Q: What surface does this nanobody cover on its target, the DUF6314 domain-containing protein from Simkania?
Target: MKQQELAGQWTLSRKVFDRERKLVGGMWGTVMFEEIDENQLLYQETVWNISGESTRFLARQTYLYLFNEEGIEIHRHGKKQDVPFLTLPYGKKVVDGHYSCKPDLYALRWVWVNAHLFYTRFSVKGIRKDHTLETLFRR
Starting nanobody: EVQLVESGGGLVQAGESLRLSCAASGSLTDLATMGWYRQPPGKQREGVAAINGDGETDYAESVKGRFAISKANAKNTVYLQMNSLRPEDTAVYYCKVYDQNDLYWGQGTQVTVSS

Folding the sequences together gives this model.
Amino acid sequence: MKQQELAGQWTLSRKVFDRERKLVGGMWGTVMFEEIDENQLLYQETVWNISGESTRFLARQTYLYLFNEEGIEIHRHGKKQDVPFLTLPYGKKVVDGHYSCKPDLYALRWVWVNAHLFYTRFSVKGIRKDHTLETLFRR
Amino acid sequence: EVQLVESGGGLVQAGESLRLSCAASGSLTDLATMGWYRQPPGKQREGVAAINGDGETDYAESVKGRFAISKANAKNTVYLQMNSLRPEDTAVYYCKVYDQNDLYWGQGTQVTVSS
């Protein structure tokens, strides 16, 4: 995947699975990949709960994507500082990244389909966390 | 690692008020969304209210105008002021935090509203 193919706005739908792989929630929303430098995108997500009778909460998330020669570094982006998180290699339409912050283990699978569609599987396993998020991005 | 500690539940009469609090220990980003879910007896867990990092709030229709969510950013603490309580509000109330795809749940606090 290339920086220019990601840049811009996408819609997203997200499924939340518990440790028993039971579907326990869902979200709908948008993300903007904003070009902030030649090799940087700011990922800006806004999501709402899509289960049940009404929107339950509005959540925002940000990540910084750094496009280096070797791959993509994804950093958690806060108002005060950025924290390194995951890396993804270049090359194939299916790539995996892993991150360990003991006792938590994070895994991200990224599947690039085309310029209008990609999806991710994000898994967290730790003492008090065990969930999977499957997200579909369209535009 | 974040832990959530809820407090403020109890037994009250219909029409009375309660204030729930949930303190998050550990590091949250300033973008964290904090909120409350409840599980009535014999029913599925349902969303009640949430407040995001920008202070924007959202409520279930059944509680609008009666419940108010707020937070103290310096304390990583979220509050739920529950006014004009009804027997239908009886449930275990859970604090939830969503921060950078991390999901945290509290252990829950019982709220019982008698008629």

A: Mostly beta strands and adjoining loops, where arginines and lysines mix with aromatic and other hydrophobic side chains. All structures and binding effects here are computed, not measured. Numbering runs sequentially along each chain, without an antibody scheme. Each variant is built on and compared with the reference, the best design so far.

Q: Should L31→Y in CDR1 with D102→K in CDR3 be avoided?

A: Yes, predicted binding drops sharply, and no reliable pose emerges. In the reference, binder L31 rests on target Q61 and T62, while D102 forms salt bridges with target R76 and K129. Lysine would probably repel those partners, though the tyrosine may share the blame.

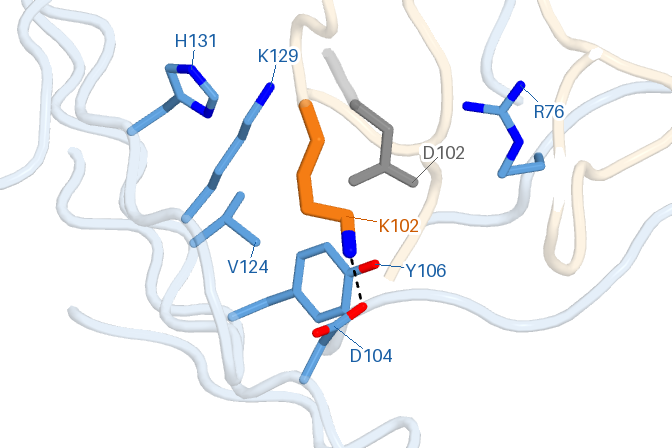
D102→K near target R76, Y106 and K129, with the old side chain gray, the new one orange and target residues blue. The close-ups each come from a single predicted structure, whose polar contacts are dashed; the discussion ignores those that don't recur across predictions.

Q: How does D58→L in CDR2 with Y98→W in CDR3 stack up against the reference?

A: Behind it in predicted binding. Tryptophan keeps the tyrosine's packing on target M27, A59 and Q61 and reaches L133, but loses the hydrogen bonds to R14 and Q61. Leucine touches target R56 where aspartate touched F57. Either change could be responsible.

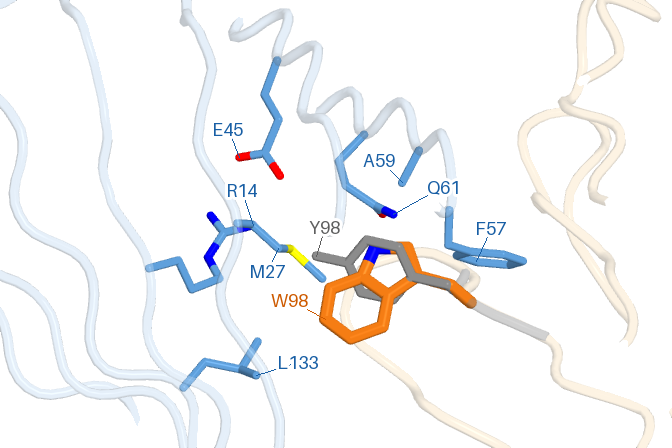
Y98→W among target R14, M27, A59, Q61 and L133.

Q: Is N101→D in CDR3 an improvement or a regression?

A: A predicted improvement, so it enters the reference. Aspartate retains the hydrogen bonds to target Q61 and H131 and the packing on F122 and L133. It adds a salt bridge with R14 and a hydrogen bond to Y63, which apparently outweigh the nearby negative charge of target E45.

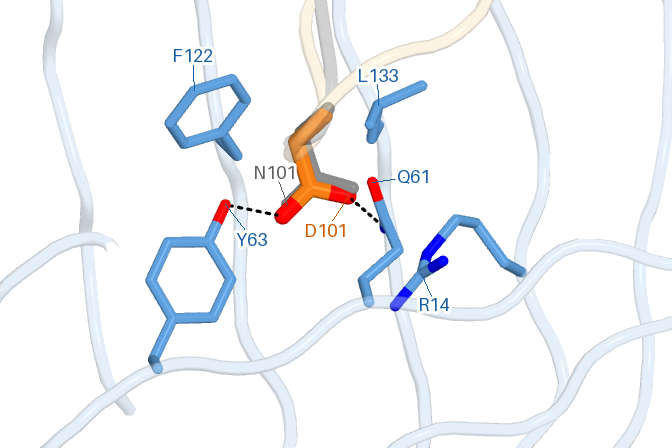
N101→D with target R14, Q61, Y63, F122 and L133.

Q: Should E56→D in CDR2 with Y98→I be avoided?

A: Yes, modelled binding falls steeply. Binder position 56 keeps its salt bridge with target R60. Isoleucine, however, gives up all of the tyrosine's contacts and touches target F57 instead. Losing the ring and hydroxyl is the likelier cause, although the mutations aren't separated.

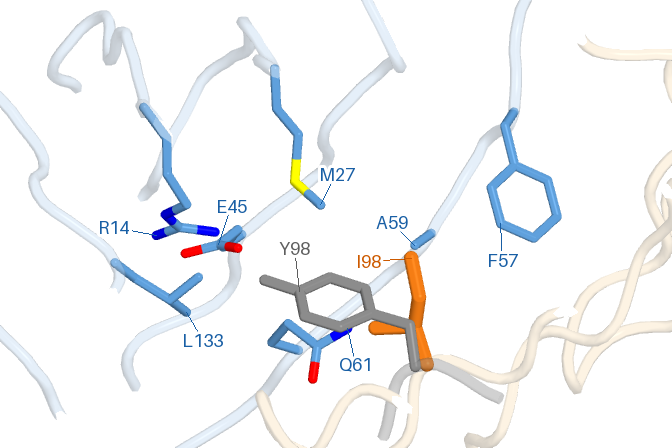
Y98→I near target R14, M27, F57, A59 and Q61.

Q: How does Y104→D in the binder's CDR3 compare?

A: It is predicted to trail the reference. Tyrosine both lies against target K129 and hydrogen-bonds to it, whereas aspartate offers only a salt bridge. Charge pairing seems a poor substitute for a ring against the lysine's long side chain.

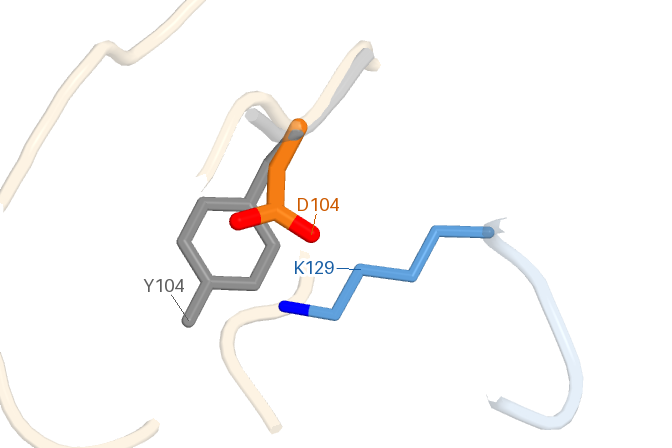
Y104→D beside target K129.

Q: Is D101→G with D102→N a step forward or back?

A: A large step back in predicted binding, with no dependable pose. Glycine removes the side chain that engages target R14, Q61 and Y63, and asparagine removes the charge facing R76 and K129. Their separate costs are unknown.

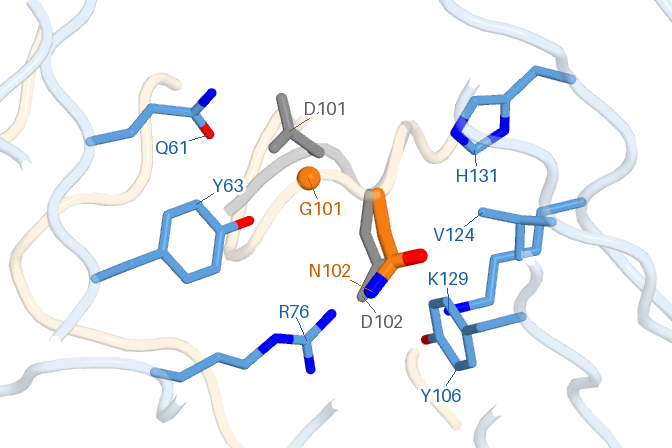
D101→G and D102→N, overlaid on the reference pose, near target Q61, Y63, R76 and K129.

Q: Should T29→S with L31→E, both in CDR1, be avoided?

A: No, the pair boosts predicted binding and joins D101 in the reference. Glutamate still packs against target Q61 and T62, and adds hydrogen bonds to T62's side chain and backbone. Binder Q3 and Q100 also gain hydrogen bonds. Position 29 has no lasting contact before or after, so glutamate is the plausible contributor, but it isn't tested alone.

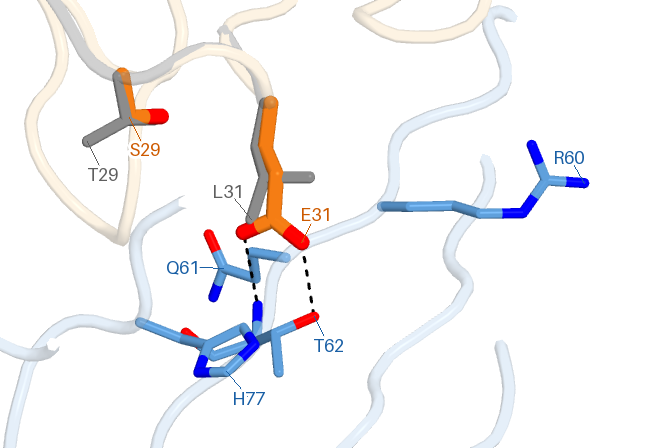
L31→E and T29→S with target R60, Q61, T62 and H77.

Q: How does D102→W stack up?

A: Far behind in the predictions, which find no trustworthy pose. This mutation alone removes the salt bridges with target R76 and K129 and the hydrogen bond to Y106. Together with the lysine and asparagine variants, it suggests that the site needs a small, negatively charged group.

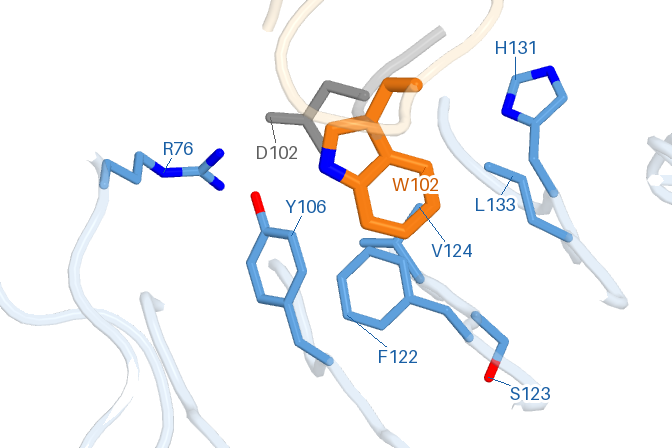
D102→W among target R76, Y106, F122 and H131.

Q: Is Y104→R an improvement or a regression?

A: A large predicted regression. Arginine only grazes target K129, losing the tyrosine's packing and hydrogen bond. It also brings positive charge toward a lysine, which may explain why it fares so poorly.

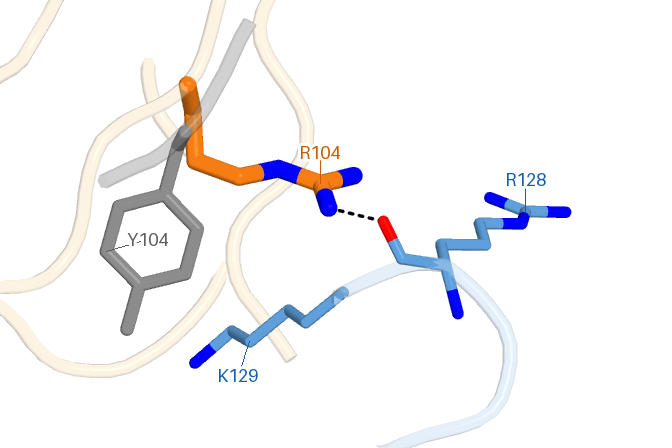
Y104→R near target R128 and K129.

Q: Should T33→Y in CDR1 be avoided?

A: Yes, expected binding drops. Threonine just brushes target L58, A59 and R60, while tyrosine packs against F57 and A59. However, binder Y37 loses its contact with F57, and binder D58 its hydrogen bond to the target backbone. The ring may be displacing its neighbours.

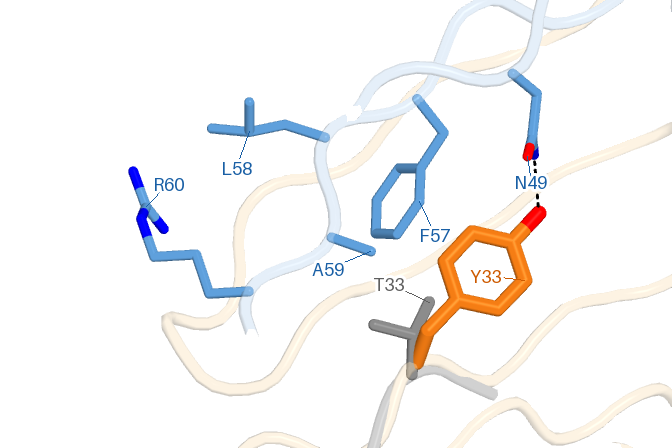
T33→Y beside target F57, L58, A59 and R60.

Q: How does A50→V in CDR2 with D101→N compare?

A: Behind the reference in modelled binding. Valine touches target F57 as alanine does, but binder Y37 and D58 lose hold of it. Restoring asparagine forfeits the contacts with target Y63. That fits aspartate's earlier advantage, though crowding by valine may contribute.

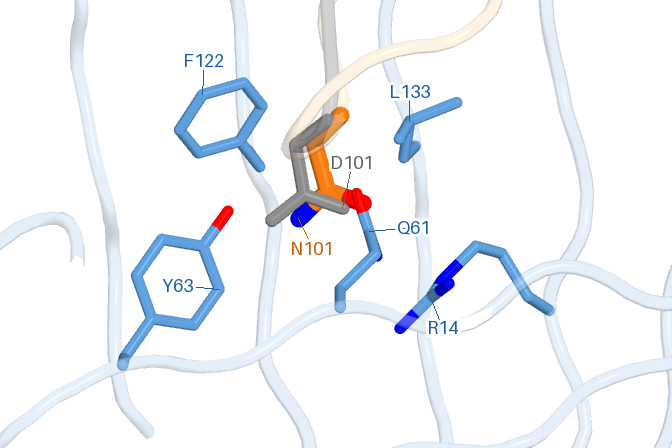
D101→N with target R14, Q61, Y63, F122 and L133.

Q: Is D30→E in CDR1 with Q100→I in CDR3 a gain or a loss?

A: A heavy predicted loss, leaving the pose uncertain. In the reference, binder D30 touches target K79, while Q100 hydrogen-bonds to Q61, T62, Y63, R76 and H77, partly through its own backbone. Isoleucine lacks a polar side chain, and its branching might disturb that backbone, but glutamate's role can't be excluded.

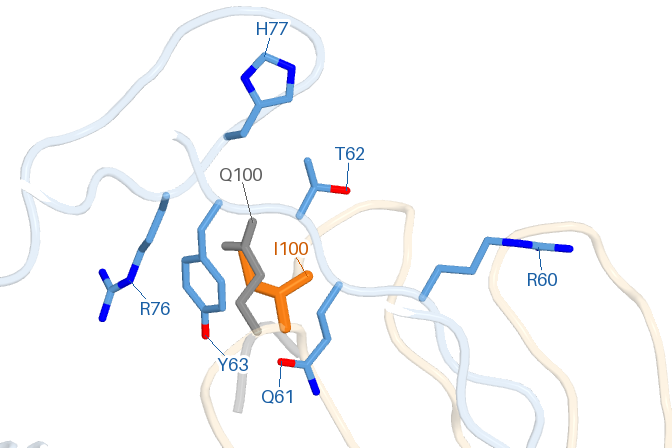
Q100→I among target Q61, T62, Y63, R76 and H77.

Q: Should N52→S in CDR2 with Y104→M be avoided?

A: Yes, computed binding declines. Serine touches target L58 but lacks asparagine's hydrogen bond to its backbone, which binder T33 now makes. Methionine lies against target K129 without the tyrosine's hydrogen bond. Packing alone may be insufficient there, though either mutation could matter.

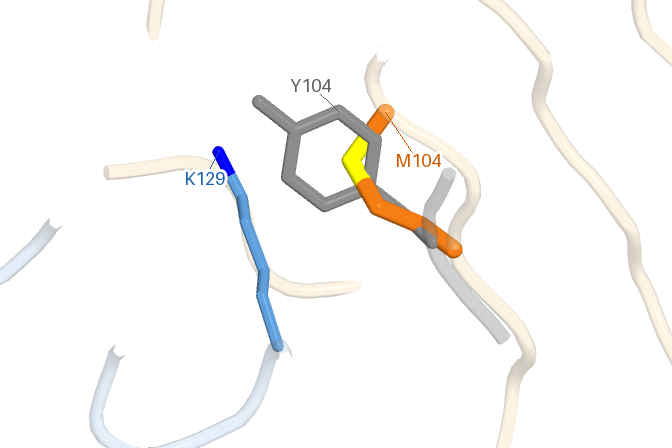
Y104→M beside target K129.

Q: How does Q100→W stack up?

A: Behind the reference, as predicted by the model. Tryptophan packs more broadly, across target Q61, Y63, R76 and G78, and hydrogen bonds to Q61 and T62 survive. Those to Y63, R76 and H77 disappear. The added bulk apparently doesn't repay the disrupted polar network.

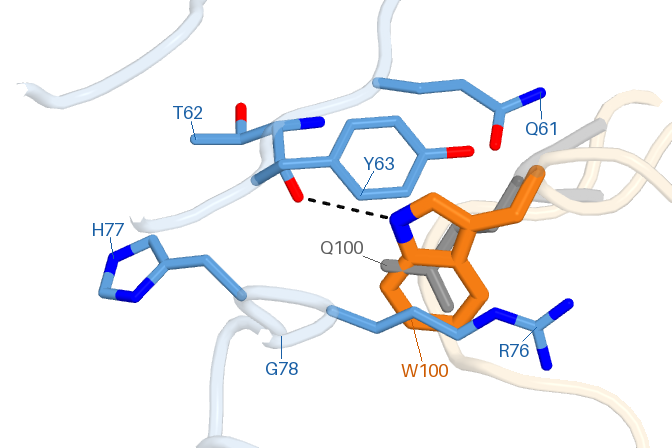
Q100→W among target Q61, Y63, R76, H77 and G78.

Q: Is D101→F with Y104→T an improvement or a regression?

A: A severe predicted regression. Phenylalanine packs against target R14, Y63, F122 and L133 but loses the hydrogen bonds to Q61 and Y63. Threonine hardly reaches target K129. Both changes probably cost something, in unknown proportions.

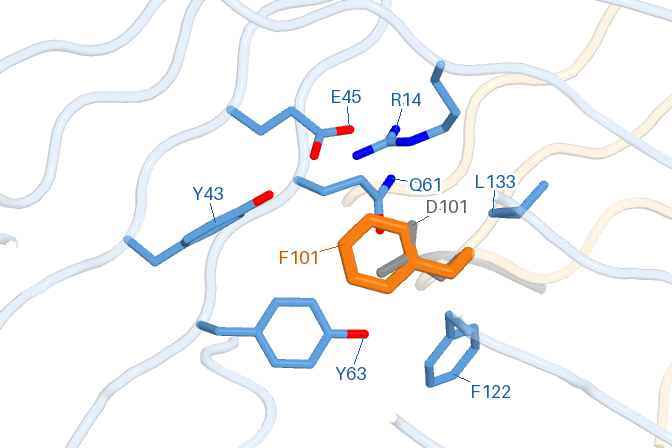
D101→F among target R14, Q61, Y63, F122 and L133.

Q: Which design is best overall?

A: The one carrying T29→S, L31→E and N101→D, with a confidently modelled interface and far better predicted binding than the start.
Final nanobody: EVQLVESGGGLVQAGESLRLSCAASGSLSDEATMGWYRQPPGKQREGVAAINGDGETDYAESVKGRFAISKANAKNTVYLQMNSLRPEDTAVYYCKVYDQDDLYWGQGTQVTVSS

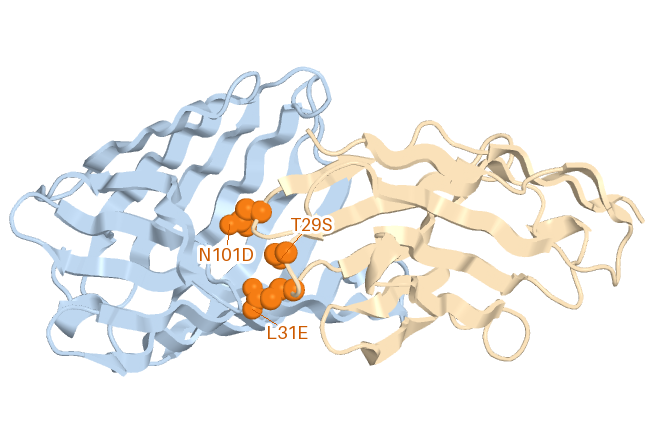
The final complex, with the target pale blue, the binder pale orange and the mutated side chains as orange spheres.

Q: What does this target want from a binder?

A: The predictions favor a CDR3 that combines hydrogen bonding with close packing. Binder position 102 suits aspartate, facing target R76 and K129. So does 101, where it bonds to target Q61 and Y63; its salt bridge with R14 is absent from the final model, so that is a less certain benefit. Glutamine suits 100, and tyrosine suits 104, against target K129.

With less certainty, because those mutations come in pairs, the predictions also favor tyrosine at 98, bonding to target R14 and Q61, and glutamate at 31, bonding to T62. Acidic binder residues 54 and 56 pair with target R60, and small residues at 33 and 50 appear to leave room around target F57.

They disfavor positive charge near target R76 and K129, removal of the ring at binder 98 or 104, and bulky hydrophobic side chains that add packing at the expense of hydrogen bonds.